# Shaping a nanobody against a FeoA-like domain

This site mixes charged side chains with oily ones across helices, strands and loops. The chemical problem is to cover the nonpolar surface without stranding a charge or a backbone polar group away from water. The target is the ferrous iron transporter FeoA-like domain-containing protein from Chloroflexota, and the binder is a nanobody. The structures and binding outcomes here are all predictions, with no affinity measurements behind them.

Target sequence: MTLLNAPQDTWLKVIALEGGRNLRARLTQYGLFEGDSVRVVRAAPLRGPLIIEVNGREIALGRRVADKIVVEAKDATGADRPTQ

Starting nanobody: DVQLVESGGGLVHPGGSLRLSCAASGRTSSINRMGWFRQAPGKDREFVAAIKWSDGSTYYADSVQGRFTISRDNDKNSVYLQMNSLKPEDTAVYYCAALVKVSASSSEIYDLYWGRGTQVTVSS

The predicted pose of the binder on its target:
């Protein structure tokens, strides 16, 4: 699934960044990497962009960008949880 | 950096009105959207209203639709929240929020900034 289709308030693992080398470079420059744990905070806030939590920070992504971030649900075990 | 400063909170009786203000300073030319969230004691922060900077489109949570109006001042990088017909369930700390492009040439990736919040209390 993509970050655009992911459930809210659920910790997810980024497994792929689609959309080519340029988009991947921009996302990693702004602190989003394959293997990161992310959580969709609110899909509706400020209408349009998604607000996500990653690495202890909140950022917002446009819906087209969010649809290119492939994620999967994290099961019960994960040393990658950034916050309690 | 963008700094957000809220004002206008206070204590009012049910059915009363308040007007909140939020002034943005710093890297304000890259603002995409500004808006308001609120957090009541023991609850998660919830969306209240937003305004899109490019065209002035407004958005409201269902719980405040028809009672609250968001507006902006084009010249002062400020947004306002007119709150009418206030109810006890509107009691919360109200936070101003801004989505700011991470660089002047970026699109669809934004930093999220929060103000310190202003208390609104609606009580008999």
């Amino acid at each position: 699934m993509t970050l655009l289709n992911a459930p809210q308030d659920t910790w997810l693992k980024v497994i792929a960044l689609e959309g080519g080398r340029n988009l991947r470079a921009r996302l990693t420059q702004y602190g989003l990497f394959e293997g990161d744990s992310v959580r969709v905070v609110r899909a509706a806030p400020l209408r349009g962009p998604l607000i996500i939590e990653v690495n202890g920070r909140e950022i917002a992504l446009g819906r087209r960008v969010a649809d290119k971030i492939v994620v999967e649900a994290k099961d019960a075990t994960g040393a990658d949880r950034p916050t309690q | 950096d963008v700094q957000l400063v809220e004002s206008g909170g206070g204590l009012v009786h049910p059915g009363g009105s308040l007007r909140l203000s939020c002034a943005a300073s710093g890297r304000t030319s890259s603002i995409n959207r500004m808006g308001w969230f609120r957090q009541a004691p023991g609850k998660d922060r919830e969306f209240v209203a937003a305004i899109k900077w490019s065209d002035g489109s407004t958005y409201y949570a269902d719980s405040v639709q028809g009672r609250f109006t968001i507006s902006r001042d084009n010249d002062k990088n400020s947004v306002y929240l007119q709150m009418n017909s206030l109810k006890p369930e509107d009691t919360a700390v109200y936070y101003c929020a801004a989505l700011v492009k991470v660089s002047a040439s970026s699109s669809e990736i934004y930093d999220l900034y929060w103000g310190r919040g202003t208390q609104v209390t609606v009580s008999s």

Residues are numbered sequentially along each chain, not by an antibody scheme. Each design is compared with the parent, the best sequence so far. Mutations are always in the nanobody, which starts without a reliable docked position.

## 1. A50L and Y110P

With A50L in CDR2 and Y110P in CDR3, predicted binding is weaker. Neither this design nor its parent docks convincingly, so contacts cannot explain the difference. The starting sequence stays.

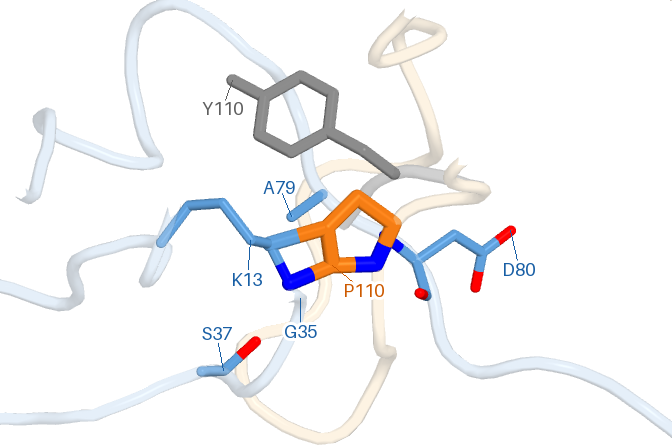
Y110P, with the old binder laid onto the new pose, showing the old side chain in gray, the new in orange, and target residues including Lys13, Gly35 and Ser37 in blue. Here and below, any dashes link polar atoms that lie close in one sampled model; some don't hold up in repeat predictions, and the text doesn't count them.

## 2. N32Y and R33T

The CDR1 pair N32Y and R33T is predicted to boost binding. A credible pose emerges, with Tyr32 lying against the target's Pro49, a natural partner for an aromatic ring. Thr33 makes no lasting contact, though removing the arginine may help in itself. Both mutations carry forward.

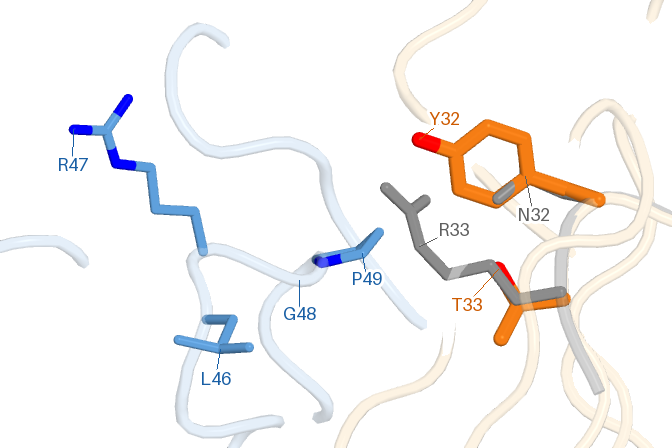
N32Y and R33T beside the target's Leu46, Arg47, Gly48 and Pro49.

## 3. T33E, K52R, S107P and L112V

Combining T33E, K52R, S107P and L112V comes out ahead in the prediction. Positions 33 and 52 had no stable partners; now Glu33 forms a salt bridge with the target's Arg42, and Arg52 hydrogen-bonds to the backbone of its Arg47.

In CDR3, Val112 lies along the target strand from Glu58 to Ala60, where leucine met Ile51 and Glu58. Position 107 trades a glancing contact with target Arg26 for one with Val65. The pose also shifts, bringing framework Phe47 against Arg42, so the credit cannot be divided. This becomes the parent.

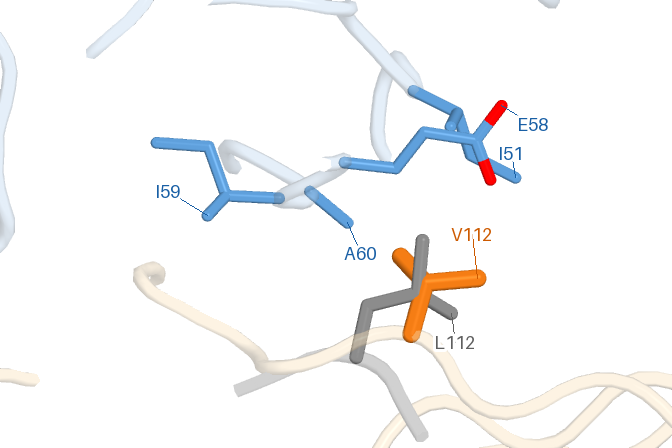
L112V with the target's Ile51, Glu58, Ile59 and Ala60.

## 4. E33R, P107S, E108D and V112I

Together, E33R, P107S, E108D and V112I are predicted to diminish binding sharply. Arg33 rests on the target's Pro49 and gives up the salt bridge to Arg42, which it would be expected to repel. The shorter Asp108 keeps glutamate's salt bridge to target Arg64 but loses the hydrogen bond to that residue's backbone.

Ser107 no longer reaches the target, Ile112 leaves Ile59 and Ala60 for Ile51, and the pose moves. The charge reversal is a plausible culprit among several. The parent stands.

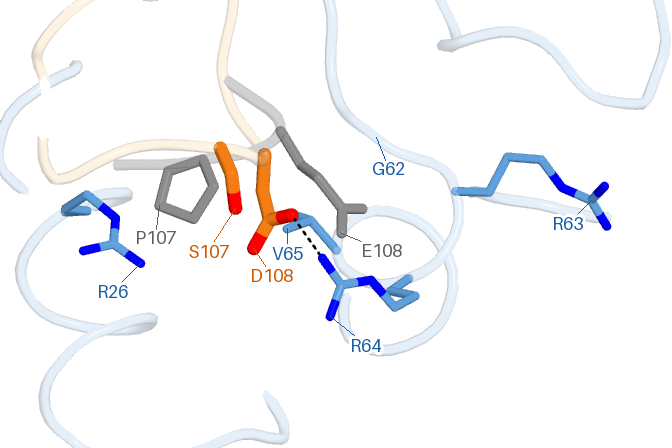
E108D and P107S with the target's Arg26, Gly62, Arg64 and Val65.

## 5. I109L and V112M

Predicted binding is reduced by I109L and V112M in CDR3. Leu109 keeps the target's Tyr30 but loses Leu61, while Met112 contacts Ile51 instead of the Glu58–Ala60 stretch. Both replacements are hydrophobic, which suggests that shape matters here. Neither is kept.

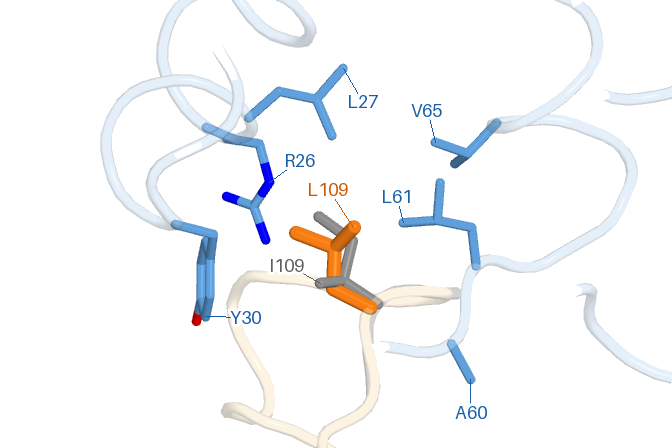
I109L among the target's Arg26, Leu27, Tyr30 and Leu61.

## 6. E33Y and S106R

The design with E33Y and S106R comes out behind in the prediction. Tyr33 exchanges the Arg42 salt bridge for packing on the target's Pro45 and Pro49. Ser106 only grazed the target helix, whereas Arg106 presses against its Arg26, bringing positive charges together. The nanobody's Arg52 and Glu108 also lose hydrogen bonds to target backbone. Either mutation could be responsible, and both are dropped.

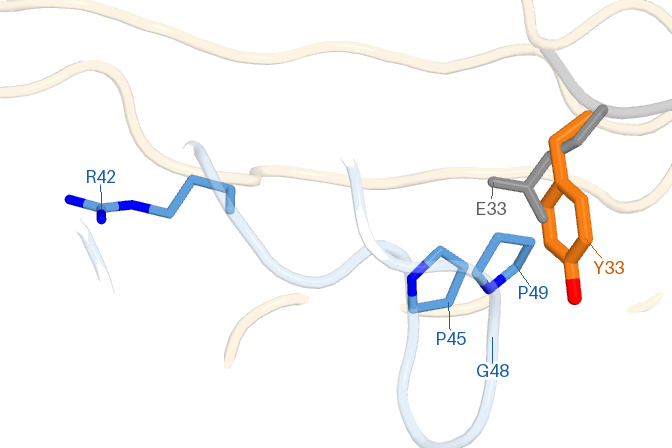
E33Y with the target's Arg42, Pro45 and Pro49.

## 7. Y59P

With Y59P alone, predicted binding is improved. This CDR2 tyrosine only brushed the target's Arg47, but proline sits against Pro45 and Leu46. The nanobody's Arg52 moves its hydrogen bonding from the backbone of Arg47 to that of Pro45 and Leu46. The compact, nonpolar ring apparently lets CDR2 fit this loop more closely. Pro59 joins the parent.

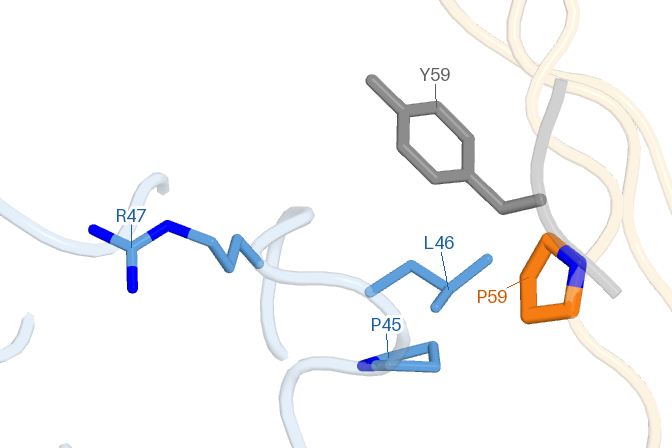
Y59P against the target's Pro45, Leu46 and Arg47.

## 8. L99F, S105Q and E108Q

The CDR3 mutations L99F, S105Q and E108Q make predicted binding much weaker. Phe99 meets the same target residues as leucine (Pro49, Ile51 and Ala60), and position 105 remains peripheral. Gln108 keeps the backbone hydrogen bonds but cannot form a salt bridge with target Arg64.

The nanobody's Val112 and Trp114 also stop packing against target Glu58. Lost charge or crowding by the phenyl ring could each contribute. The parent is retained.

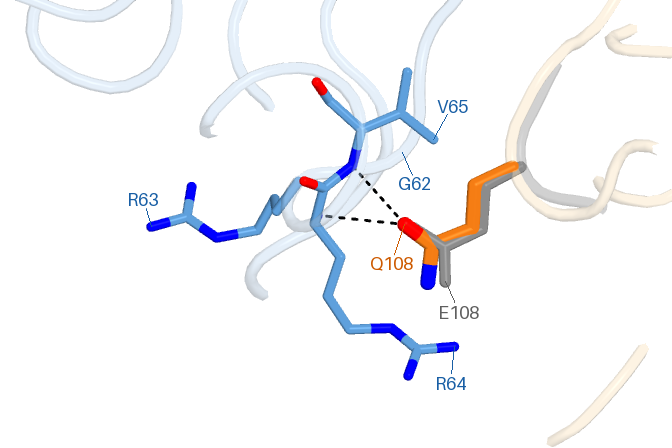
E108Q with the target's Gly62, Arg63, Arg64 and Val65.

## 9. K101R, A104P and D111N

Introducing K101R, A104P and D111N into CDR3 is predicted to boost binding. None of these positions holds a contact with the target before or after, so the interface offers no explanation. Proline might stiffen the loop, but that is conjecture. All three carry forward.

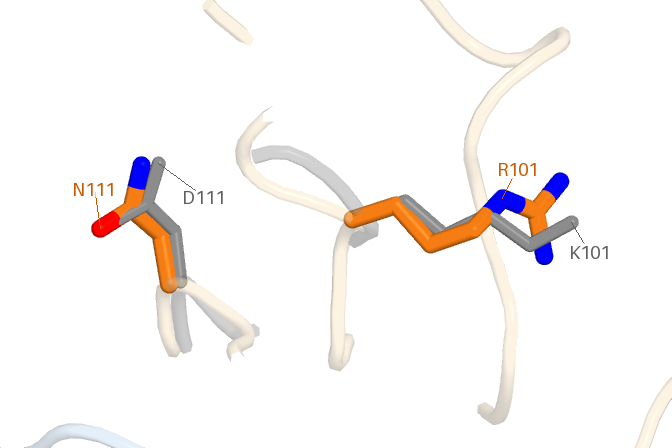
K101R and D111N, with no target residue near enough to draw.

## 10. S106G

S106G leaves predicted binding essentially unchanged. Serine's slight contacts with the target's Arg26 and Tyr30 disappear. Neighboring Pro107 settles against target Leu23 and Arg26, while Glu108 loses its hydrogen bond to the Arg64 backbone. These changes may offset each other, and the parent keeps its serine.

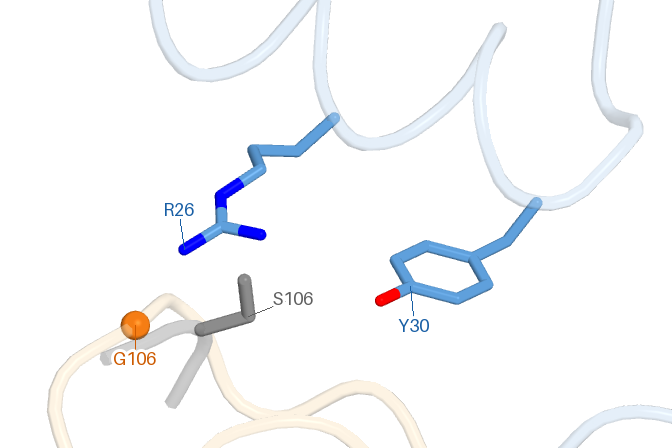
S106G near the target's Arg26 and Tyr30.

## 11. R52Y, E108W and Y110S

With R52Y, E108W and Y110S, predicted binding is reduced. Tyr52 keeps the hydrogen bond to the target's Pro45 backbone but not to Leu46. Trp108 leaves Arg64 for the target's Arg26, Leu27 and Val65, while the nanobody's Ile109 loses Arg26 and Leu27, as though displaced. Ser110 lacks the ring that covered target Pro49 and Ala60.

The main-chain hydrogen bonds from 108 to Gly62 and from 110 to Ala60 survive, so the cost probably lies in the side chains. The design is set aside.

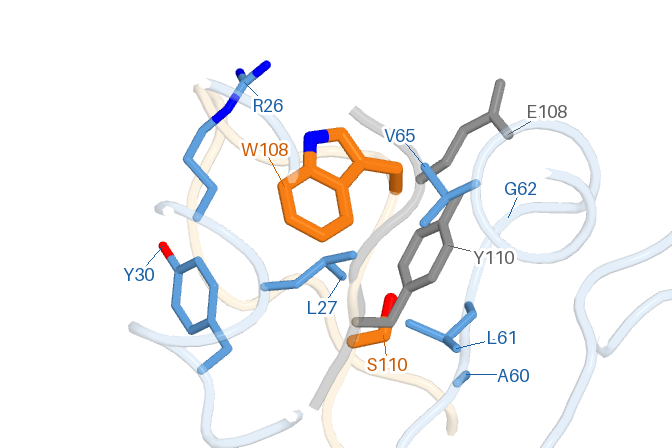
E108W and Y110S with the target's Arg26, Leu27, Ala60, Gly62 and Val65.

## 12. Y32L

Y32L comes out behind in the prediction. Tyrosine rested on the target's Pro49, whereas leucine finds no consistent partner. This single mutation suggests that the ring's reach and flat face matter more than hydrophobicity alone. Tyr32 stays.

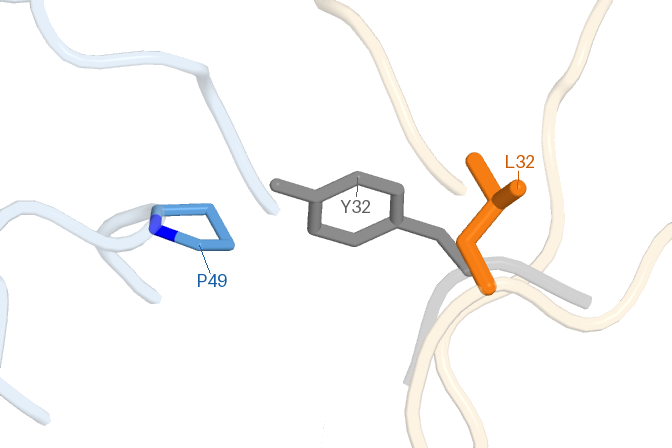
Y32L beside the target's Pro49.

## 13. E33R, P104A, P107S and N111D

Restoring starting residues through E33R, P104A, P107S and N111D is predicted to diminish binding greatly. Arg33 forfeits the Arg42 salt bridge and merely skims the target's Gly48 and Pro49. The nanobody's Arg52 loses its hydrogen bonds to the same loop, and Pro59 lifts off Pro45.

Ser107 gains a backbone hydrogen bond to target Arg26, while positions 104 and 111 remain out of contact. The losses cluster around the target loop, pointing toward Arg33 without isolating it. Nothing carries forward.

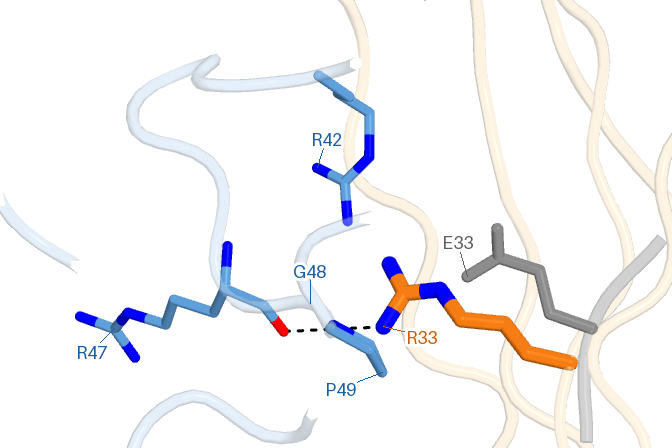
E33R with the target's Arg42, Arg47, Gly48 and Pro49.

## 14. E33R and I109V

Pairing E33R with I109V leaves predicted binding far weaker. Again the salt bridge goes, and CDR2 loosens from the target's Pro45 and Leu46. The smaller Val109 retains target Tyr30 and Leu61 but no longer reaches Arg26 and Leu27. Arg33 has now accompanied large losses alongside different mutations, strengthening the case against a positive charge there. The parent stands.

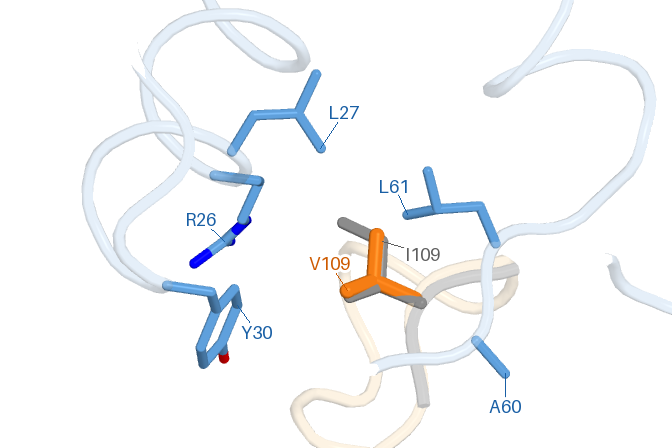
I109V among the target's Arg26, Leu27, Tyr30 and Leu61.

## 15. V102N, S103D, S105R and Y110Q

The CDR3 set V102N, S103D, S105R and Y110Q comes out far behind in the prediction. Asn102 loses valine's packing on the target's Tyr30. Gln110 keeps the main-chain bond to Ala60 but no longer covers it or Pro49.

Positions 103 and 105, previously marginal, gain hydrogen bonds to target Tyr30 and Arg26 respectively. These seem to be poor compensation for the lost nonpolar contact, and the mutations are discarded.

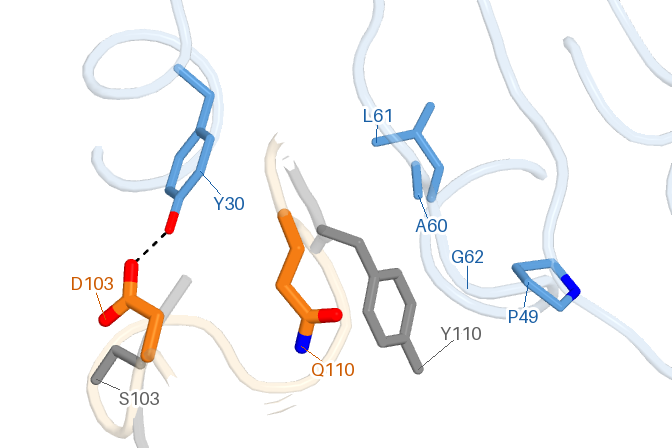
Y110Q and S103D with the target's Tyr30, Pro49 and Ala60.

## 16. E33I, R52Y and P107R

With E33I, R52Y and P107R, predicted binding is about the same. Ile33 gives up the salt bridge and only brushes the target's Ala44 and Pro49. Tyr52 hydrogen-bonds to the Pro45 backbone but not to Leu46, and Arg107, like proline, stays marginal near target Arg26.

The contacts do not explain why these losses cost so little, but the Glu33 salt bridge appears dispensable in this combination. The parent is kept.

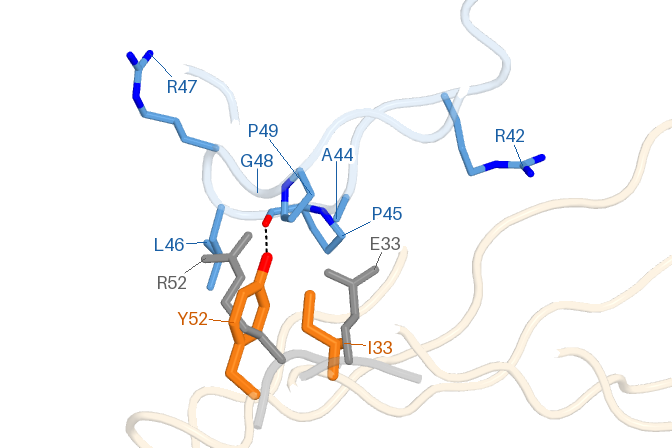
E33I and R52Y with the target's Arg42 and its Ala44–Pro49 stretch.

## What this target wants

The best overall is design 9, with a confidently modelled interface and far stronger predicted binding than the start. It carries N32Y, R33E, K52R, Y59P, K101R, A104P, S107P, D111N and L112V.

Final nanobody: DVQLVESGGGLVHPGGSLRLSCAASGRTSSIYEMGWFRQAPGKDREFVAAIRWSDGSTPYADSVQGRFTISRDNDKNSVYLQMNSLKPEDTAVYYCAALVRVSPSSPEIYNVYWGRGTQVTVSS

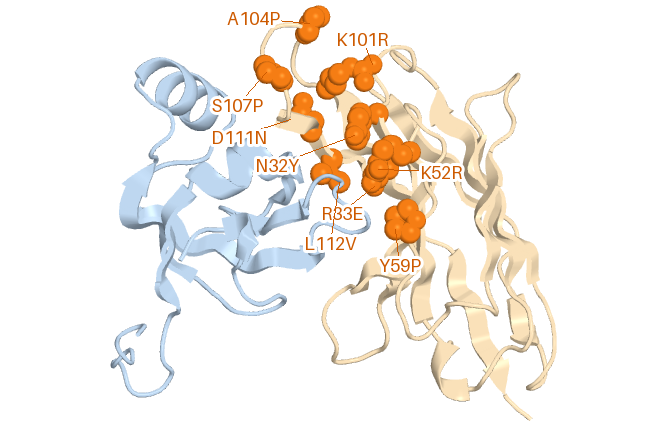
The final complex, with the target pale blue, the nanobody pale orange, and side chains that differ from the start as orange spheres.

Around the target's Pro45–Pro49 loop, the predictions favor an aromatic ring at nanobody position 32 and proline at 59, the two preferences isolated by single mutations. Position 52 suits a hydrogen-bond donor that reaches the loop's backbone. Glutamate at 33 complements target Arg42, although a neutral residue can be tolerated. Framework Phe37 and Phe47 also lie against Arg42, and Trp114 meets Glu58.

In CDR3, they favor main-chain pairing from positions 108 and 110 to the target's Gly62 and Ala60, supported by well-fitted side chains. Val102 and Ile109 cover the helix bearing Tyr30, Leu99 and Tyr110 cover Pro49 and Ala60, and Val112 follows the strand. Glutamate is preferred at 108, near target Arg64, though its salt bridge is not a constant feature of the models.

The predictions argue most consistently against arginine at 33. More tentatively, since these mutations came in groups, they disfavor reshaping the branched side chains at 109 and 112, or trading the packing at 102 and 110 for polar groups.